# Nanobody design against a Priestia immunity protein

The target was an immunity protein of a contact-dependent growth inhibition system from Priestia, or possibly one domain of it. The binding site was mostly helical, with a short stretch of loop, and mixed exposed hydrophobic side chains with charged ones.

Target sequence: MLEEKMWLLIEEFEELSEFLGGYFHQDMEPLEEVWAEIVENANRKNTTLLLNDIDRFLNSNLSHIEKEEFIKENCDLYFPAINTTPLEWLIQMQIEFKKLLPSLKD

Starting nanobody (VHH, 117 residues): EVQLVESGGGLVQPGGSLRLSCVGSGRDFVETAMGWYRQAPGQEPEFLARIIGDVDVFYADSVKGRFTISRDLAKSTVYLQMDYLKPEDTAVYYCNAQNLVTGRGAWGQGTQVTVSS

Numbering runs sequentially along each chain and follows no antibody scheme. All structures and binding effects described here came from computation rather than experiment.

In the starting model, the nanobody's CDR1 lay by target Q92 and K99, and its CDR2 by target N83, E88 and I91. CDR3 reached from target I82 and T84, across W89 and M93, to W35 and E32. Each mutant was made from the best design so far, called the reference, and compared with it. Substitutions always refer to the nanobody.

## The CDR2 and CDR3 contact patches

The mutant carrying I52R and D56I, both in CDR2, was a poorer predicted binder than the starting design. I52 had rested against target E88 and I91, and D56 against I91. The mutant could not be placed reliably on the target, so its new contacts were unknown. A long, charged arginine may have fitted badly where isoleucine had been, but the two substitutions could not be separated.

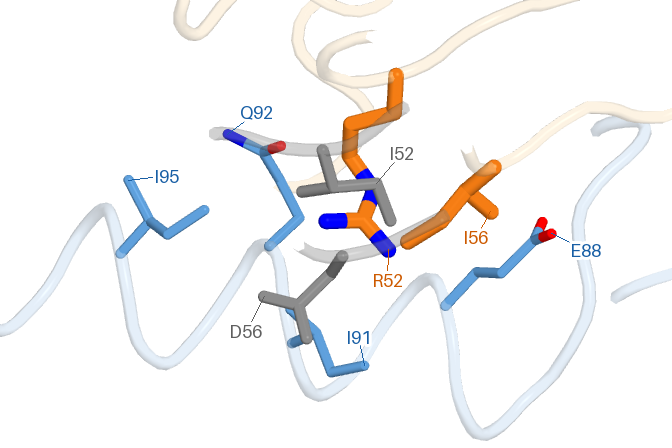
I52R and D56I near target E88, I91, Q92 and I95, with old side chains in gray, new ones in orange and target residues in blue. Dashes in these pictures mark polar contacts in a single prediction; the text follows the consensus of the predictions, so the two can differ.

D56N in CDR2 together with T102L in CDR3 strengthened the modelled interaction. N56 kept the contact with target I91 while shedding a negative charge near an acidic surface. T102 had only grazed target L31 and E32, whereas the larger, nonpolar leucine settled against W35. Either change could have helped, and both entered the reference.

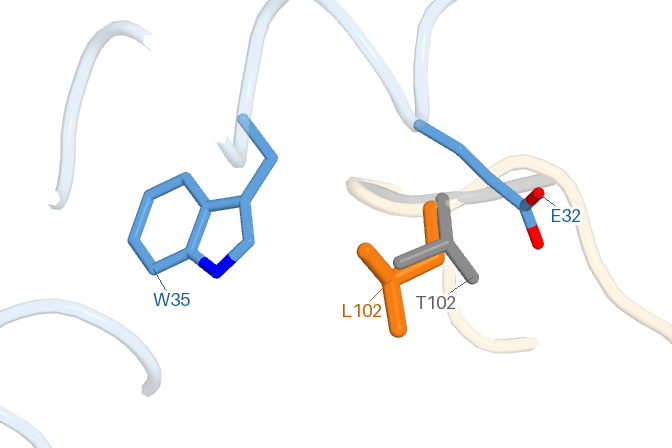
T102L with target E32 and W35.

With F58Y in CDR2 and R104K in CDR3, computed binding went down. F58 had touched both E88 and I91 of the target, but tyrosine, with its added hydroxyl, touched only E88. K104 preserved the salt bridge to target E32, and nanobody A33 picked up a backbone hydrogen bond to target Q92. The lost hydrophobic contact was a plausible cause, although the lysine may have contributed.

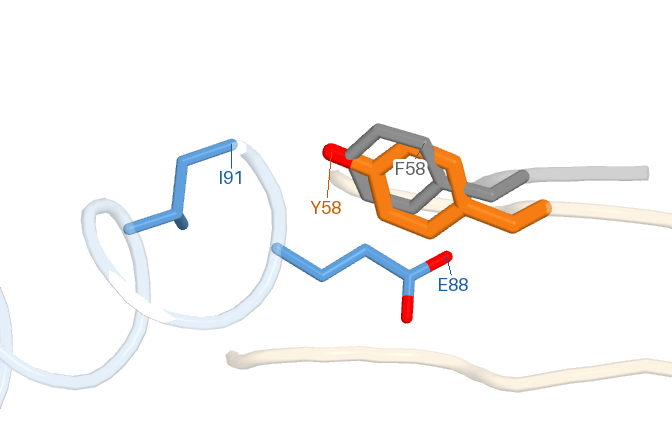
F58Y with target E88 and I91.

Combining R50G in CDR2 with V101I in CDR3 was predicted to be strongly deleterious, and no dependable binding geometry emerged. R50 had formed a salt bridge with target E88 and a hydrogen bond to the backbone of N83, neither of which glycine has a side chain to make. V101 had sat among target W35, Q92, M93 and E96, where an extra carbon might also have caused crowding.

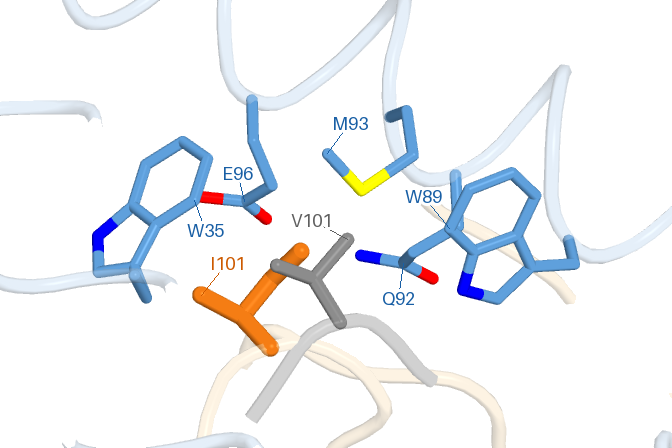
V101I with target W35, W89, Q92, M93 and E96.

The CDR3 substitution N99H was predicted to be neutral and was not kept. Asparagine had hydrogen-bonded to target E96, which histidine only brushed. Elsewhere, nanobody Q98 gained contact with target I82, I52 lost contact with target I91, and E31 shifted from target K99 toward the like-charged E96. The hydrogen bond from position 99 therefore seemed dispensable.

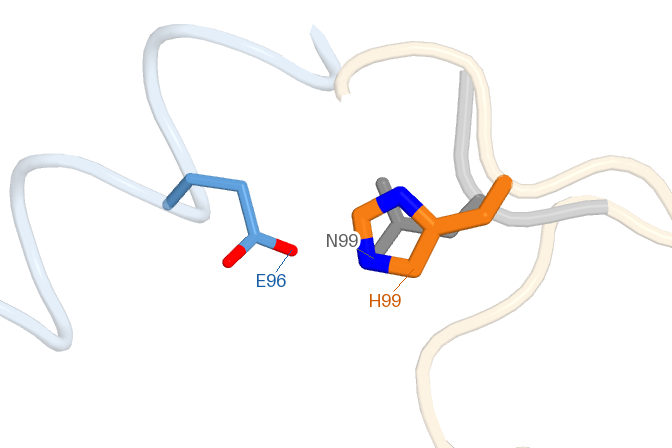
N99H with target E96.

## Around target I91 and Q92

The CDR2 double mutant I52Q and F58L was predicted to bind much worse. In the reference, I52 lay against target E88, I91 and Q92, with F58 alongside on E88 and I91. The mutant's position on the target was uncertain. Making one side chain polar and removing the other's aromatic ring probably disrupted their shared cover over I91.

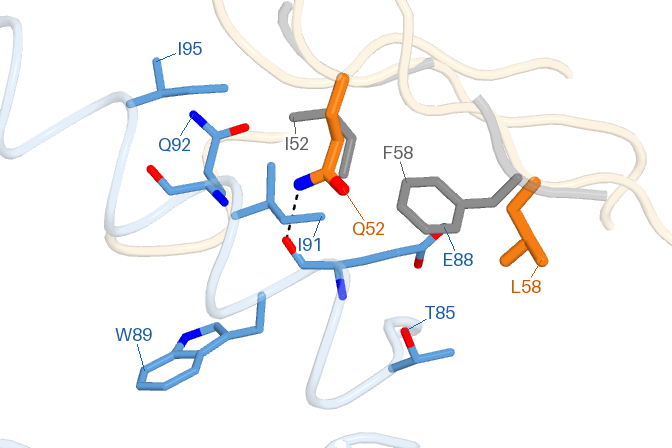
I52Q and F58L with target T85, E88, W89, I91, Q92 and I95.

F58H alone, in CDR2, weakened the modelled interaction. Like tyrosine, histidine stayed on target E88 but lost I91. Nanobody R50 also lay less closely against E88, while E31 gained contact with target I95. Because this substitution was isolated, it suggested that a ring was not enough at position 58, and that the nonpolar ring of phenylalanine suited I91 better.

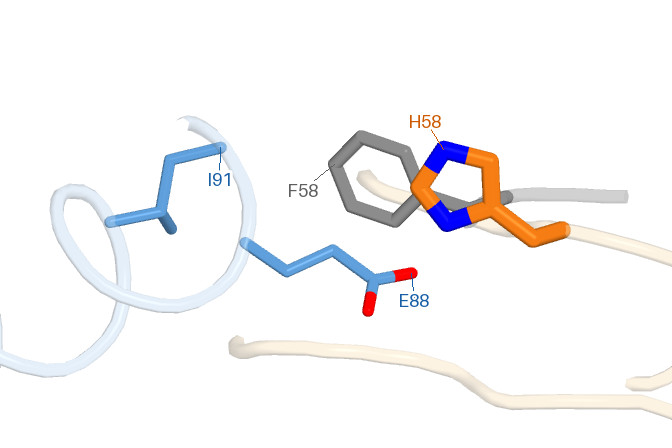
F58H with target E88 and I91.

Computed binding fell sharply with I52L and G53R in CDR2, and the complex could not be modelled with confidence. Leucine kept the hydrophobicity of I52 but changed its branching against target E88, I91 and Q92. G53 had been at the edge of contact with target I95, and arginine there added bulk and restricted the backbone. Either could have spoiled the fit.

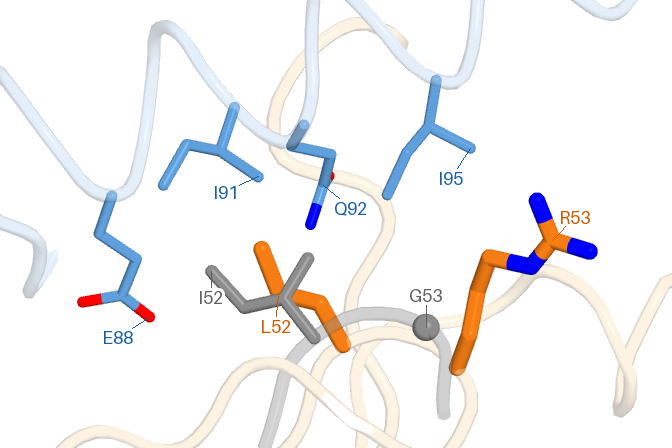
I52L and G53R with target E88, I91, Q92 and I95.

Pairing E31R in CDR1 with I52Q in CDR2 gave a far poorer predicted binder, again without a trustworthy placement. E31 had made a backbone hydrogen bond to target Q92 and a salt bridge with K99, which arginine would be expected to repel. Glutamine again put a polar group where I52 had met target I91. Both mutants containing I52Q fared badly, but neither tested it alone.

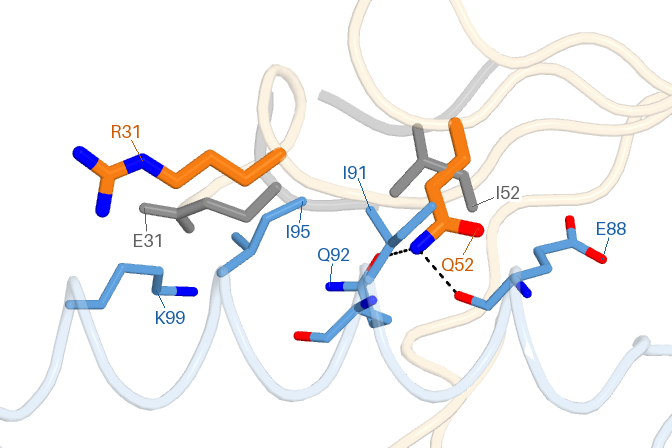
I52Q and E31R with target E88, I91, Q92, I95 and K99.

## The target's I82 region and the CDR1 edge

Q98M in CDR3 left computed binding essentially unchanged, and the reference was retained. Glutamine had hydrogen-bonded to the backbone of target I82, whereas methionine found no lasting partner. Nanobody R50 also lost some close contact with target E88. An uncharged side chain of similar length could apparently stand in without the hydrogen bond.

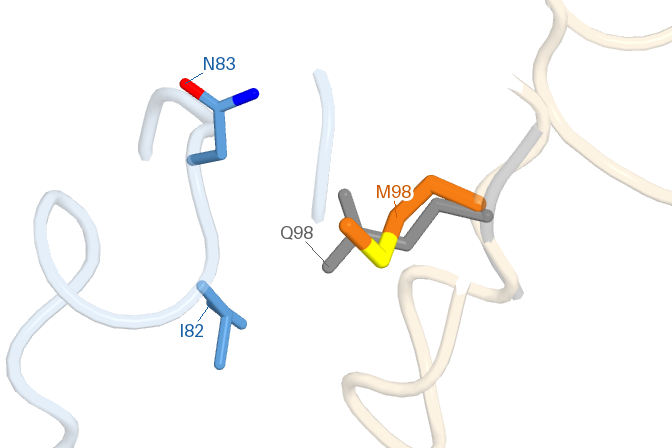
Q98M with target I82 and N83.

E31S in CDR1 and D54E in CDR2 were together predicted to be beneficial. Serine kept the backbone hydrogen bond to target Q92 and replaced the salt bridge to K99 with a hydrogen bond. Nanobody D28 now formed a salt bridge with K99, while I52 lost contact with Q92. Position 54 made no persistent contact before or after. The rearrangement around K99 was thus the more visible explanation, though it was not isolated. Both substitutions were carried forward.

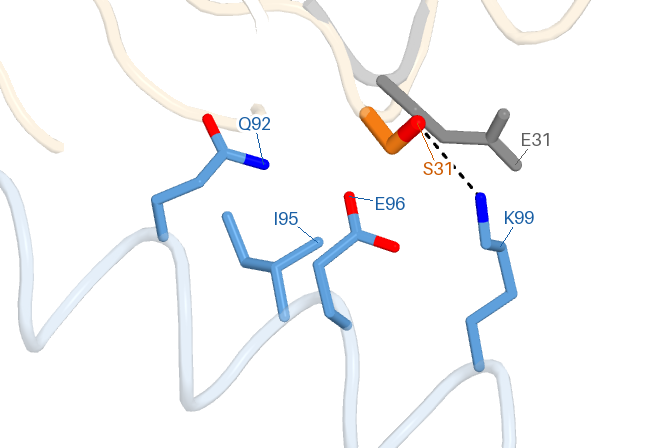
E31S with target Q92, I95, E96 and K99.

## Across the site, from target E88 to E32

The modelled interaction became much weaker with R50L in CDR2 and L100I in CDR3. Leucine at 50 still touched target E88 but made neither the salt bridge nor the hydrogen bond to N83. I100 kept target T84, W89 and Q92 and added a backbone hydrogen bond to Q92, but lost E88. Nanobody I52 regained Q92, while S31 lost its bond to Q92 and R104 its salt bridge to target E32. Losing the polar contacts of R50 probably mattered, though the disturbance was widespread.

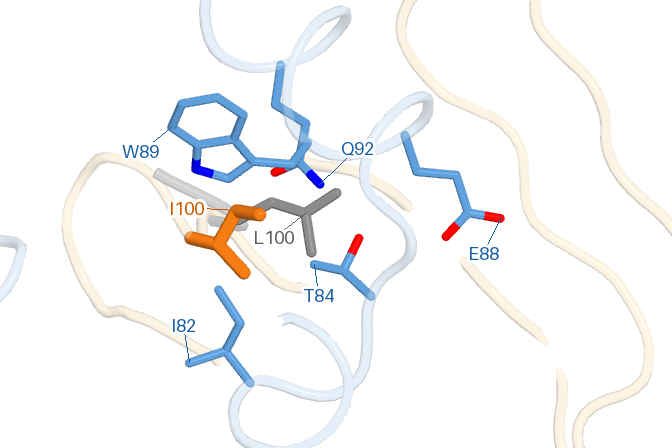
L100I with target I82, T84, E88, W89 and Q92.

A mutant with L102R and R104A in CDR3 was predicted to bind worse. L102 had been lying against target E32 and W35, and R104 had paired with E32. Neither replacement held on to the target, so moving the positive charge along the loop did not recreate the salt bridge. Renewed contact between nanobody I52 and target Q92 was evidently not enough to compensate.

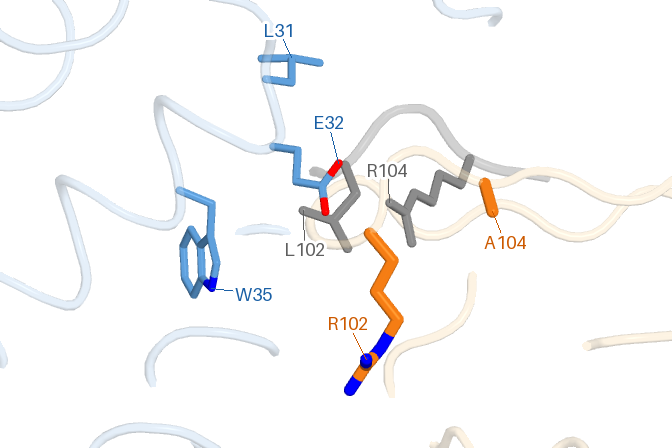
L102R and R104A with target L31, E32 and W35.

On its own, Q98K in CDR3 lowered computed binding substantially. The contacts did not explain this: lysine kept the hydrogen bond to the backbone of target I82 and lay closer against that residue, and nanobody I52 regained target Q92. Since methionine had been tolerated, one possibility was the cost of placing a charge in a partly buried spot with no counter-charge.

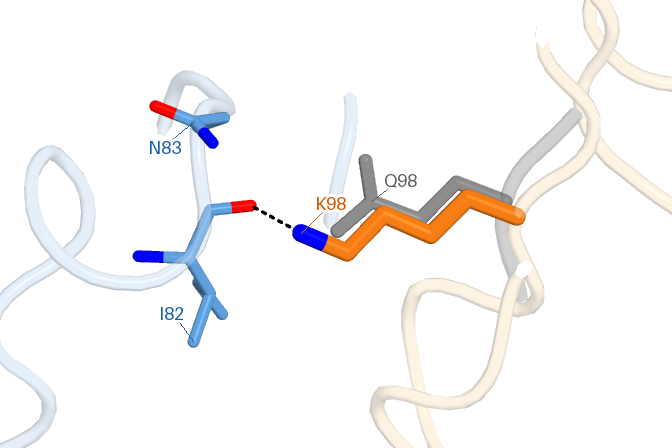
Q98K with target I82 and N83.

R50K in CDR2 with Q98E in CDR3 was also predicted to be highly deleterious. Lysine retained the salt bridge to target E88 but not the arginine's hydrogen bond to N83. E98 lost the bond to target I82 and only skimmed Q92. Nanobody S31 traded its bond with target Q92 for one with E96, L100 lost target W89 while gaining a backbone bond to Q92, and R104 lost its salt bridge. The result fitted a need for arginine at 50, an uncharged residue at 98, or both.

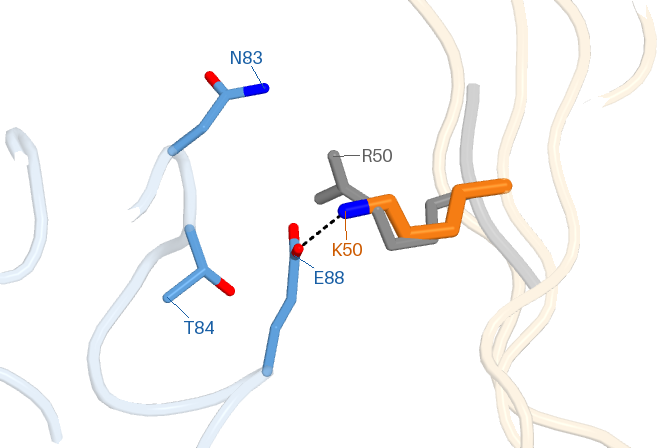
R50K with target N83, T84 and E88.

## The CDR2 face and the rims of the site

I52V in CDR2 combined with L102K in CDR3 made a much poorer predicted binder. Valine kept target E88 and I91 and added Q92. Lysine gave up the leucine's contact with target W35 and scarcely reached E32, despite their opposite charges. Nanobody D28 also lost its salt bridge to target K99. The direct losses were at position 102, although this mutant alone could not assign the cause.

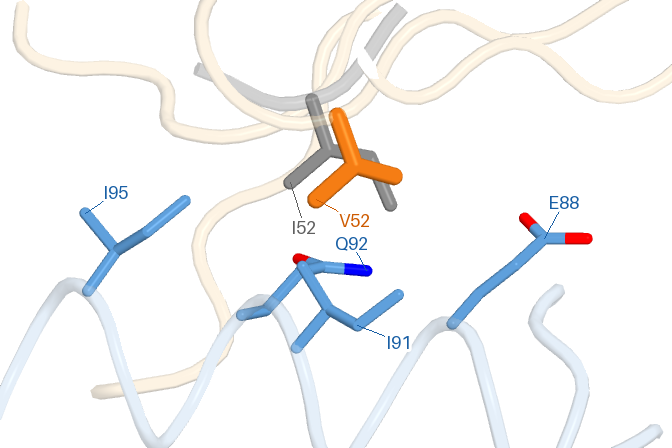
I52V with target E88, I91, Q92 and I95.

Computed binding dropped steeply for the CDR2 pair N56R and F58I, with no reliable model of the complex. Both original residues had touched target I91, and F58 also met E88. Isoleucine was hydrophobic but lacked the broad, flat ring, and arginine brought bulk and charge beside I91. Every mutant that replaced F58 had now fallen below its reference.

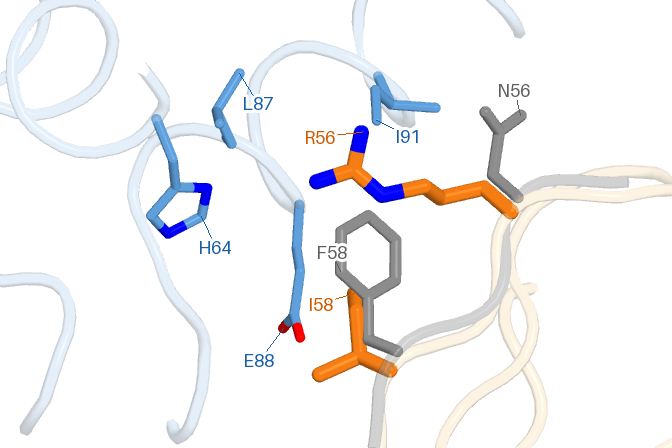
F58I and N56R with target H64, L87, E88 and I91.

The single CDR2 substitution I52V was predicted to bind better and became the reference. Valine, branched like isoleucine but one carbon smaller, touched target E88, I91 and Q92. Nanobody Q98 drew closer to target I82 and N83, while V101 lost target Q92 and L102 lost W35. The smaller residue may have let the nanobody seat more comfortably. This also pointed to L102K as the liability in the earlier pairing with I52V.

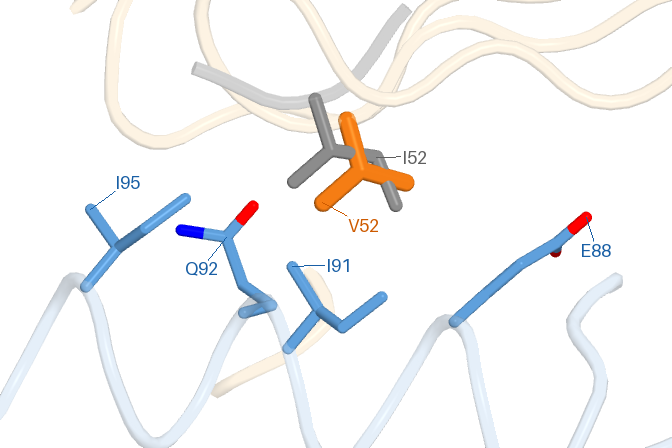
I52V with target E88, I91, Q92 and I95.

With S31D and T32L in CDR1, the modelled interaction grew stronger, and both were kept. S31 had by then been hydrogen-bonding to target E96 and K99. Aspartate formed a salt bridge with K99, at the price of sitting near the like-charged E96. Nanobody T32 had made only glancing contact with target Q92, and leucine made no stable contact. The salt bridge may have helped, but an indirect effect of leucine on the loop could not be excluded.

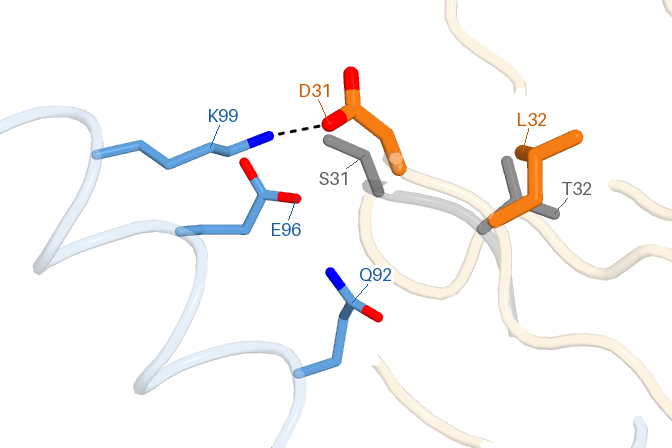
S31D and T32L with target Q92, E96 and K99.

## The overall interface

That mutant was the best design overall, a far better predicted binder than the start, with a confidently modelled interface. It differed from the start by E31D, T32L, I52V, D54E, D56N and T102L. In its model, nanobody Y37 in the framework and N96 in CDR3 also hydrogen-bonded to target N83.

Final nanobody: EVQLVESGGGLVQPGGSLRLSCVGSGRDFVDLAMGWYRQAPGQEPEFLARIVGEVNVFYADSVKGRFTISRDLAKSTVYLQMDYLKPEDTAVYYCNAQNLVLGRGAWGQGTQVTVSS

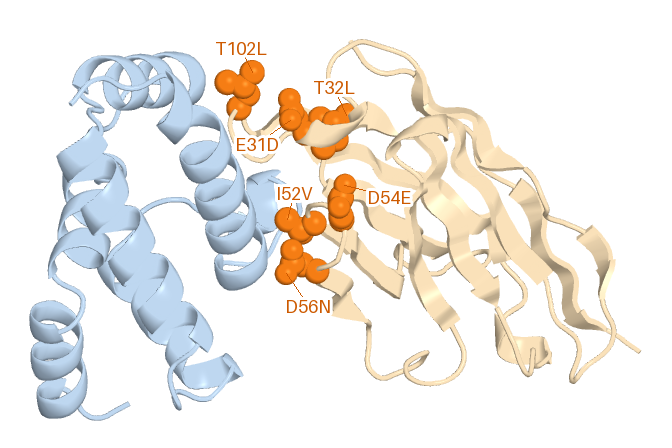
The whole final complex, with the target in pale blue, the nanobody in pale orange and side chains that differ from the start as orange spheres.

The predictions favored a CDR2 built around target E88 and I91. Arginine at nanobody position 50 linked E88 with the backbone of N83, while a compact valine at 52 and phenylalanine at 58 covered I91, with asparagine at 56 beside them. In CDR3, the favored design kept L100 against target T84, W89 and Q92, and V101 against W35 and E96, although neither was varied alone. An uncharged residue suited position 98, beside target I82 and N83.

At the rims, the predictions favored leucine at 102 and arginine at 104 by target E32, and a short acidic or polar side chain at 31 facing target K99. They argued most directly against histidine at 58 and lysine at 98. Paired substitutions also cautioned against replacing R50, using other replacements for F58, putting a long or polar residue at 52, or placing a positive charge at 31 or 102, even though the target surface was rich in acidic residues.